A binder for this site on the DinB-like domain-containing protein from Deinococcus must cover a largely helical surface in which aliphatic and aromatic side chains lie among charges of both signs. Burying the nonpolar groups can be costly if neighbouring polar groups lose water without gaining a partner.

Target sequence: MTPDLLRETLREVLYGPNPSFGLGTGLFSEKEAGLLRTVHGFSYAQAAAPAAPDRPSPAQVVVHLRQSLEHAAAELQDPLALRPDEPEAWDMQVTATLWRDELVRLARAGQALYDALYLPLNAEQTRLAHAAILHAAYHTGALRFHLGNLQAST

Starting 66-residue minibinder: MDFMSEEEFLARFAKLTDRDEKLALAKEYLIQQLIKNGELTEETIENIDSDGEILVTYLDIEARRR

A model of the two together, with the target as the first chain:
């Protein structure tokens, strides 16, 4: 995986092929497929509710993704970086105020990882970055499917 | 209120380096678009901080890709 391809893949995961300005030349996804647009599609009530019995809520998935992206960005910048002492996303009660803060933090975490991909990466760091991008794409797909089901039932 | 064009917004944004100033300009532009389109509501205002953040991060990423 080349550094240019890592960065272009992350950009598409976050924003879709061309999210704001009308020209798409996507690697793998459709217009409006980006993580950041998808999570803004949920109302707080939708985001706070479990996606299914015994499944995390969209809000918990967003916290999980924000933590994952921040951790990946920090590890690329400093392999000795300490993991922040935060609760597990799956154990969190996500309030309306926290939900809005987490949306802001998610966008910032995505940019932090993107900027870290301009660093020279060794093979292990390249694998870590690749895994973080795939993890974000995986959850984006799940969130998009759930959001589509919610919109179809109204 | 004088509405910023997209071209004027992008030109002003490109001159900023401070993130708080970038965010303020982005939110101003987005609010103007909501007013222009008749879409300013309690819901759209509640989203303005995160929408502004998305726009700022997108534009910073695009500028760096050059």
């Amino acid at each position: 995986m080349t550094p240019d391809l890592l960065r272009e893949t992350l950009r598409e995961v976050l924003y879709g092929p061309n999210p704001s300005f009308g020209l798409g030349t996507g690697l793998f996804s459709e217009k409006e497929a980006g993580l950041l647009r998808t999570v803004h599609g949920f109302s707080y009530a939708q985001a706070a509710a479990p996606a299914a019995p015994d499944r995390p809520s969209p809000a918990q998935v967003v916290v999980h993704l924000r933590q994952s992206l921040e951790h990946a960005a920090a590890e690329l910048q400093d392999p000795l970086a300490l993991r922040p002492d935060e609760p597990e996303a799956w154990d969190m009660q996500v309030t309306a105020t926290l939900w809005r803060d987490e949306l802001v933090r998610l966008a910032r975490a995505g940019q932090a990882l993107y900027d870290a991909l301009y660093l020279p990466l060794n093979a292990e760091q390249t694998r870590l970055a690749h895994a973080a991008i795939l993890h974000a794409a995986y959850h984006t797909g799940a969130l998009r499917f759930h959001l589509g089901n919610l919109q179809a039932s109204t | 209120m004088d509405f910023m064009s997209e071209e004027e917004f992008l030109a002003r944004f490109a001159k900023l380096t401070d993130r708080d100033e970038k965010l303020a300009l982005a939110k101003e532009y987005l609010i103007q678009q909501l007013i222009k389109n008749g879409e300013l509501t309690e819901e759209t205002i509640e989203n303005i901080d995160s929408d502004g953040e998305i726009l700022v991060t997108y534009l910073d990423i695009e500028a760096r890709r050059r």

All structures and changes in binding described here were computed, not measured. The starting design presented mainly its third helix to the target. Each mutant was compared with its parent, the best design up to that point, and mutations always refer to the binder.

## Mutant 1

R19Y+N47Q+L59Y+I61D was predicted to be strongly deleterious, and no reliable complex was obtained. Binder Arg19, in helix 2, had hydrogen-bonded to target Gln111. In helix 3, Asn47 and Leu59 lacked persistent contacts, whereas Ile61 lay against target Arg11, Tyr15 and Tyr114. A carboxylate may suit that partly aromatic pocket poorly, although no mutation was isolated.

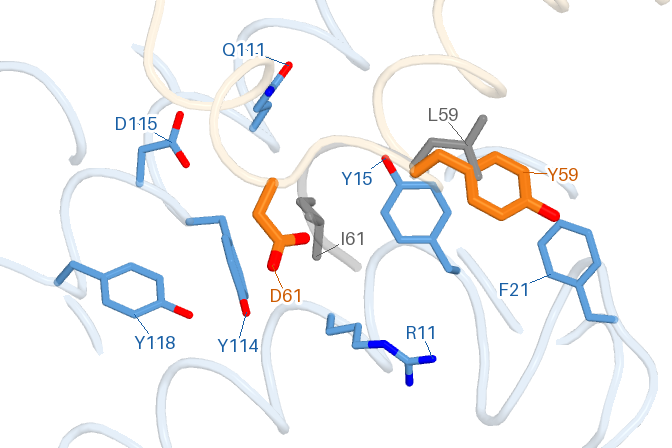
I61D and L59Y overlaid on the parent's pose near target Arg11, Tyr15 and Tyr114, with old side chains gray, new ones orange and target residues blue. The close-ups each come from a single predicted structure, whose polar contacts are dashed; the text goes by what most predictions agree on, which may be fewer bonds.

## Mutant 2

I61M was predicted to be neutral and was not retained. Methionine met the same target residues as isoleucine (Arg11, Tyr15 and Tyr114), suggesting that the pocket could accept a flexible, unbranched hydrophobic side chain.

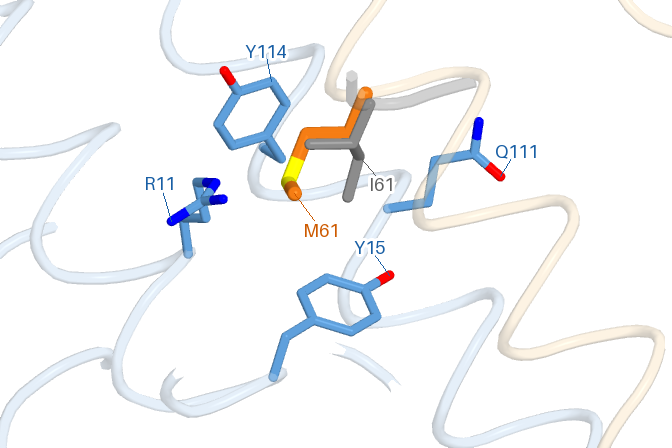
I61M with target Arg11, Tyr15 and Tyr114.

## Mutant 3

Predicted binding was much weaker for I61L+E62Q, which could not be placed confidently. Leucine kept binder position 61 hydrophobic but changed its branching, while glutamine removed the charge with which binder Glu62 had formed a salt bridge to target Arg11. Either could have been responsible.

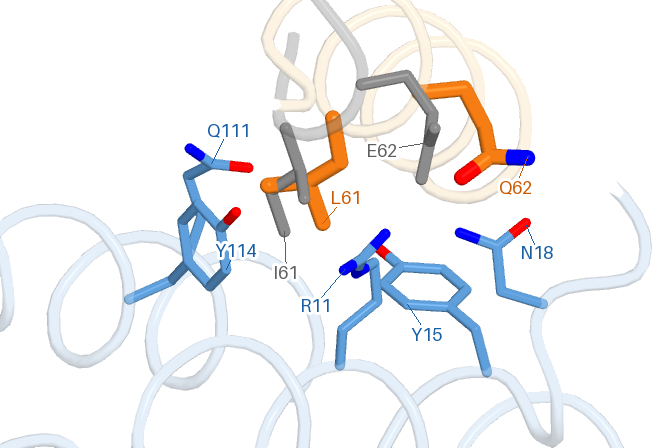
I61L+E62Q with target Arg11, Tyr15 and Asn18.

## Mutant 4

R65E was predicted to bind more weakly, and its binding mode was uncertain. Near the binder's C terminus, Arg65 had paired with target Glu8 and rested against target Arg11 despite their shared positive charge. Glutamate might have complemented Arg11, but losing the salt bridge and facing the acidic Glu8 probably mattered more.

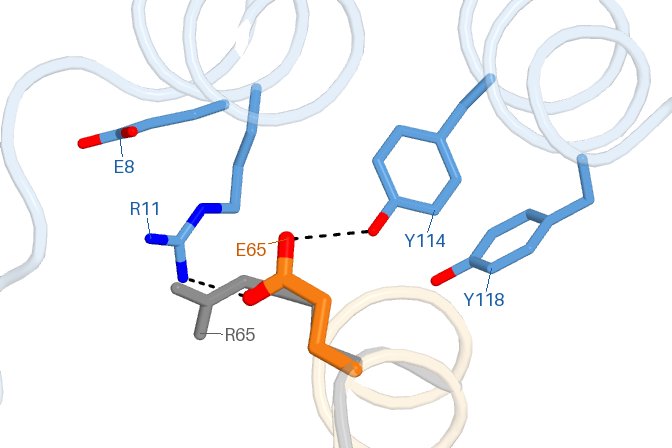
R65E with target Glu8 and Arg11.

## Mutant 5

D51A+E53I+I61L+E62L, all in helix 3, was predicted to be strongly deleterious and gave no dependable model. Binder Asp51 had only grazed target His40, but Glu53 and Glu62 had formed salt bridges with target Arg108 and Arg11, respectively. Nonpolar replacements could not compensate those arginines, a plausible cost that was inseparable from the change at Ile61.

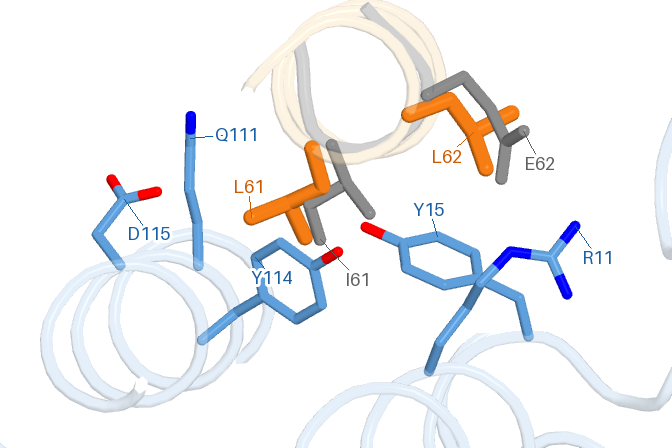
I61L and E62L overlaid on the parent's pose near target Arg11, Tyr15 and Tyr114.

## Mutant 6

I54T+R64K was predicted to bind more tightly and became the parent. Midway along helix 3, binder Ile54 had touched target Leu36 and His40; threonine kept only Leu36. Binder Lys64 preserved the arginine's salt bridge to target Asp115 and its packing against Tyr118, but not the backbone hydrogen bond with that tyrosine. These contacts did not explain the gain.

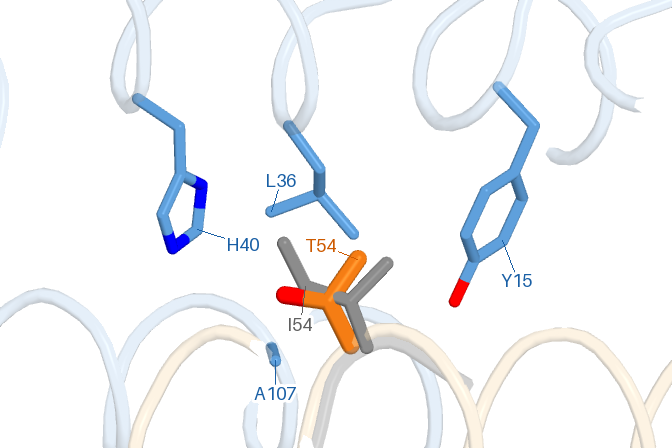
I54T with target Leu36 and His40.

## Mutant 7

For E6D+R19I, predicted binding was far weaker, with no well-defined complex. Binder Glu6, in helix 1, had been only marginally in contact with target Phe21. Isoleucine at binder position 19 removed a positive charge near target Arg108 but could not hydrogen-bond to Gln111. That bond may have been the more valuable, though the aspartate could also have contributed.

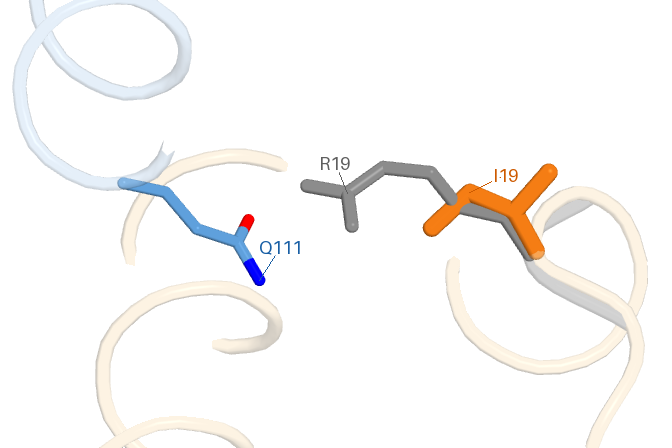
R19I overlaid on the parent's pose beside target Gln111.

## Mutant 8

D51T was predicted to be strongly beneficial and was carried forward. In this parent, binder Asp51 had hydrogen-bonded to target His40, whereas threonine packed against the histidine. Binder Arg19 also no longer lay close to target Arg108. A small, uncharged side chain may have been cheaper to desolvate beside the imidazole ring than a carboxylate.

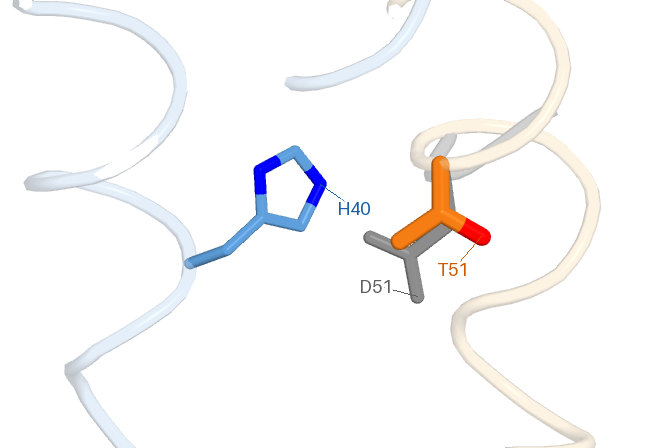
D51T with target His40.

## Mutant 9

S50A+T51Q was predicted to bind much more weakly. Binder Ser50 had hydrogen-bonded to target His40 and touched Leu103 and Val104; alanine retained only Leu103. Binder Gln51 scarcely reached His40, the binder moved on the target, and its Ile61 lost contact with target Tyr15. A looser fit around the histidine may thus have spread along the helix.

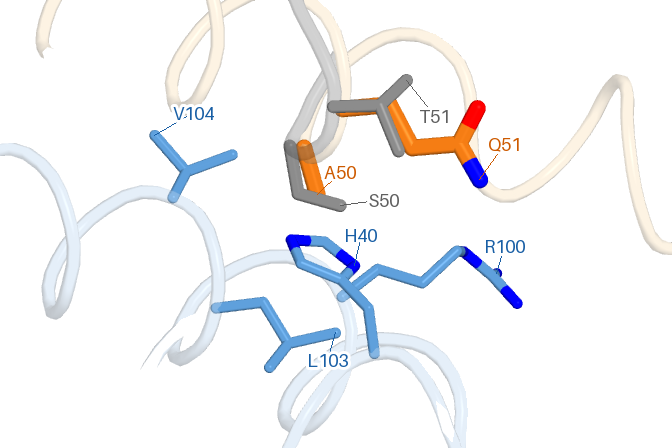
S50A+T51Q with target His40, Leu103 and Val104.

## Mutant 10

Predicted binding fell sharply with T57V+R65W. Binder Val57 kept the threonine's contacts with target Ala107 and Gln111 but, lacking a hydroxyl, exchanged the hydrogen bond to Tyr15 for packing. Binder Trp65 lay against target Glu8 and Asn18 without a salt bridge. Binder Ser50 and Thr51 also lost their packing against target His40. The missing charge at position 65 was one likely contributor.

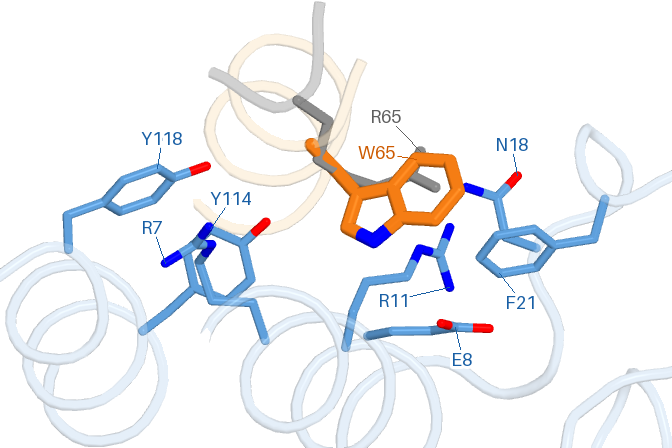
R65W with target Glu8, Arg11 and Asn18.

## Mutant 11

E46W+S50V+T57Y+R65W was predicted to be highly deleterious, and its placement was unresolved. It removed the charges that had paired binder Glu46 with target Arg100 and binder Arg65 with target Glu8. It also enlarged binder Ser50 and Thr57, which had faced target Leu103 and Ala107, so crowding may have added to the loss.

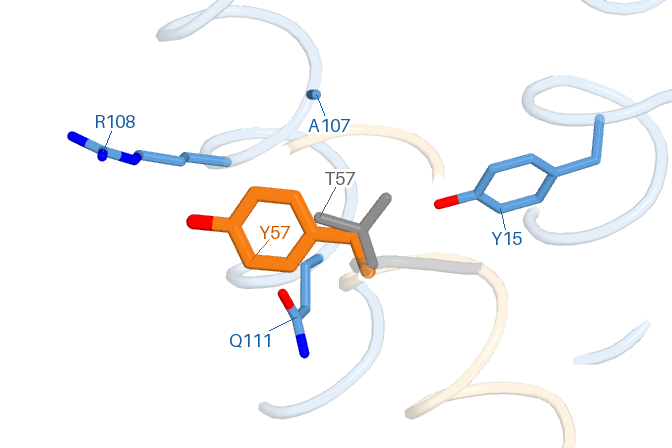
T57Y overlaid on the parent's pose near target Tyr15, Ala107 and Gln111.

## Mutant 12

T57S+K64R left predicted binding essentially unchanged, and the parent was kept. Binder Ser57 hydrogen-bonded to target Gln111 instead of Tyr15 and lost contact with Ala107. Binder Arg64 engaged target Asp115 and Tyr118 as lysine had. The bond to Tyr15 therefore appeared replaceable, and either basic residue seemed acceptable at position 64.

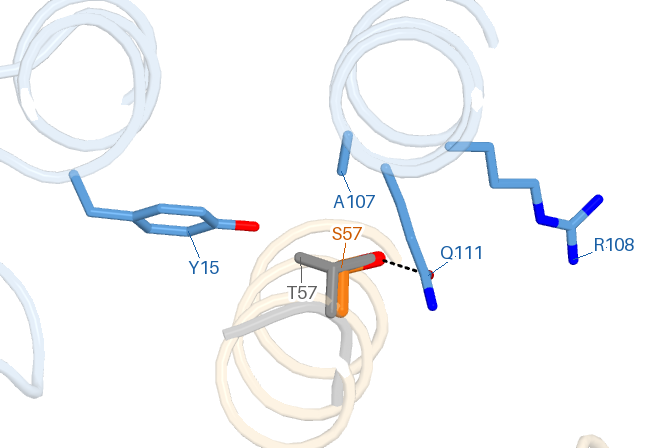
T57S with target Tyr15, Ala107 and Gln111.

## Mutant 13

Predicted binding was stronger for N37D+S50A+T57A+D60N, which became the parent. Binder position 37, in helix 2, remained without a stable contact. Binder Ala50 and Ala57 gave up the hydrogen bonds to target His40 and Tyr15 and rested on Leu103 and Ala107, respectively. Binder Asn60 kept the aspartate's hydrogen bond to target Gln111 and added packing against it.

The binder settled differently, with its Thr54 now touching and hydrogen-bonding to target His40, while its Tyr58 lost a backbone hydrogen bond with target Tyr15. Smaller side chains may have permitted this rearrangement, but no single mutation could be credited. S50A had also been present in mutant 9, so it did not guarantee a gain.

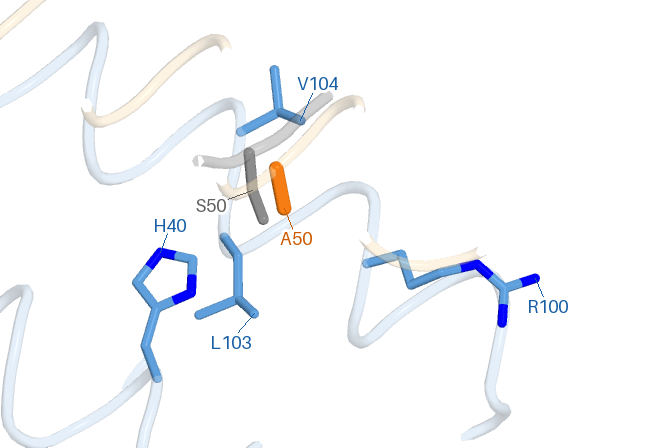
S50A with target His40, Leu103 and Val104.

## Mutant 14

E39K was predicted to be neutral and was not adopted. Neither side chain at this binder loop position contacted the target consistently, which probably explained why the charge reversal was tolerated.

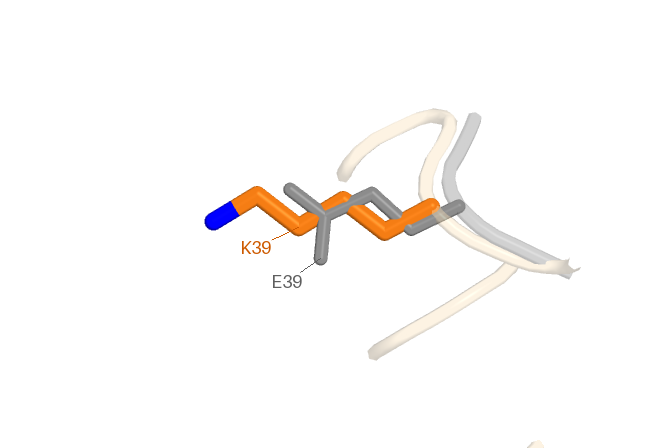
E39K, with no target residue near enough to be drawn.

## Mutant 15

T51Q+E53A was predicted to bind more weakly. Binder Gln51 touched and hydrogen-bonded to target His40, which threonine had only brushed in this parent. Binder Ala53, however, kept target Val104 but lost the glutamate's packing and salt bridge with Arg108, and binder Arg19 lost its bond to target Gln111. These losses may have outweighed the new contacts, although glutamine itself could have been unfavorable.

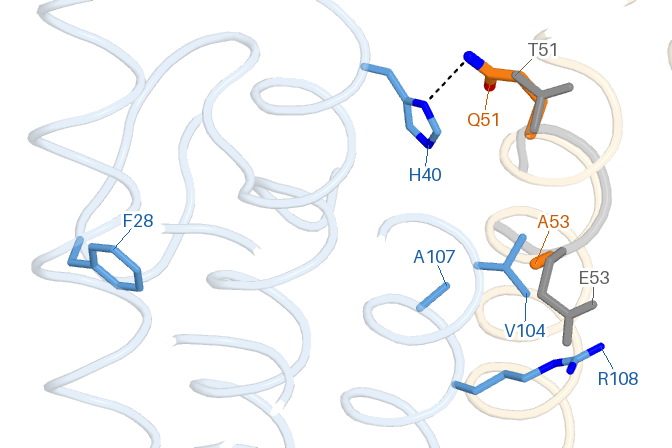
T51Q+E53A with target His40, Val104 and Arg108.

## Mutant 16

E6L+E46Q+N60P+R65Y had much weaker predicted binding and no trustworthy bound structure. Binder Glu6 and Glu46 had made little or no contact in this parent. Proline, however, could not reproduce the hydrogen bond from binder Asn60 to target Gln111 and may have distorted helix 3, while tyrosine could not form the salt bridge to target Glu8.

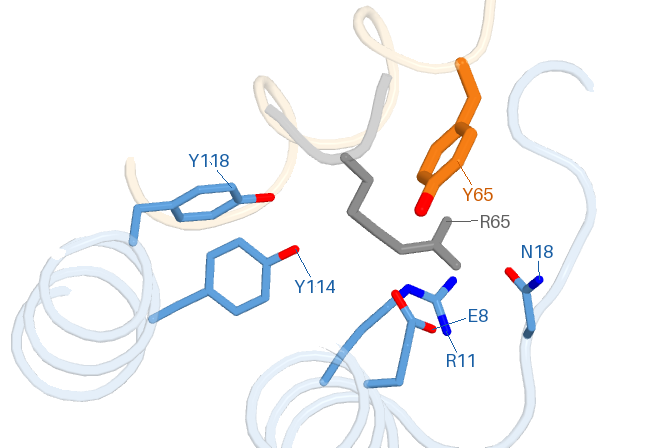
R65Y overlaid on the parent's pose near target Glu8, Arg11 and Asn18.

## Mutant 17

E43A+K64E was predicted to be strongly deleterious, leaving the binder's position uncertain. Binder Glu43, early in helix 3, had only skimmed target Ser43, whereas Lys64 had engaged target Asp115 and Tyr118. Replacing its salt bridge with repulsion between carboxylates was the likelier cause.

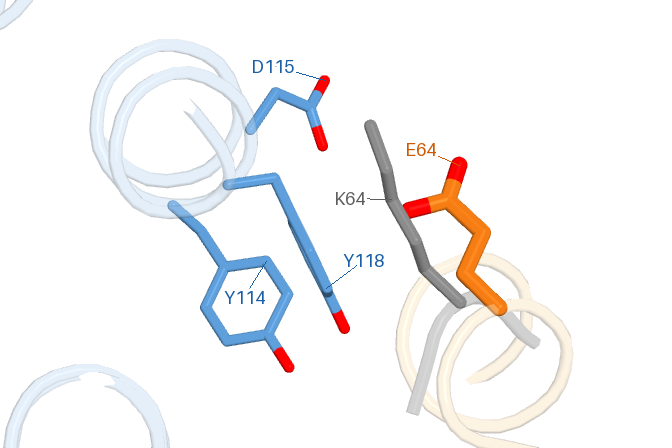
K64E with target Asp115 and Tyr118.

## Final design and requirements of the site

Mutant 13 was the best design overall. It carried N37D+S50A+D51T+I54T+T57A+D60N+R64K, had a confidently modelled interface, and was predicted to bind much more tightly than the starting design.

Final sequence: MDFMSEEEFLARFAKLTDRDEKLALAKEYLIQQLIKDGELTEETIENIDATGETLVAYLNIEAKRR

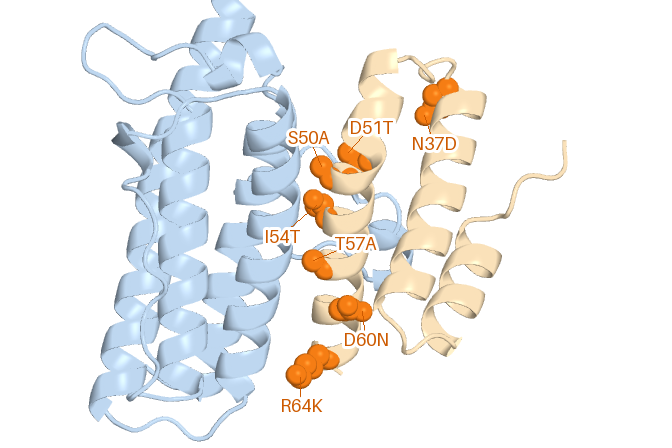
The final complex, with the target pale blue, the binder pale orange and side chains that differ from the start as orange spheres.

The predictions favored a helix with complementary charges: binder Glu53 opposite target Arg108, Glu62 opposite Arg11, lysine or arginine at position 64 opposite Asp115, and Arg65 opposite Glu8. Only the last pairing was probed by a single mutation. They also favored isoleucine or methionine at binder position 61, against target Tyr15 and Tyr114, with binder Tyr58 also covering Tyr15 and binder Arg19 and Asn60 hydrogen-bonding to target Gln111.

Facing target Leu36, His40, Leu103 and Ala107, the predictions preferred small, uncharged binder residues: threonine at positions 51 and 54 and alanine at 50 and 57. D51T was the only gain traced to one mutation. Changes to avoid, judged mostly from combined mutants, were removing or reversing the paired charges, enlarging those small residues, placing aspartate or leucine at position 61, and introducing proline into the binding helix.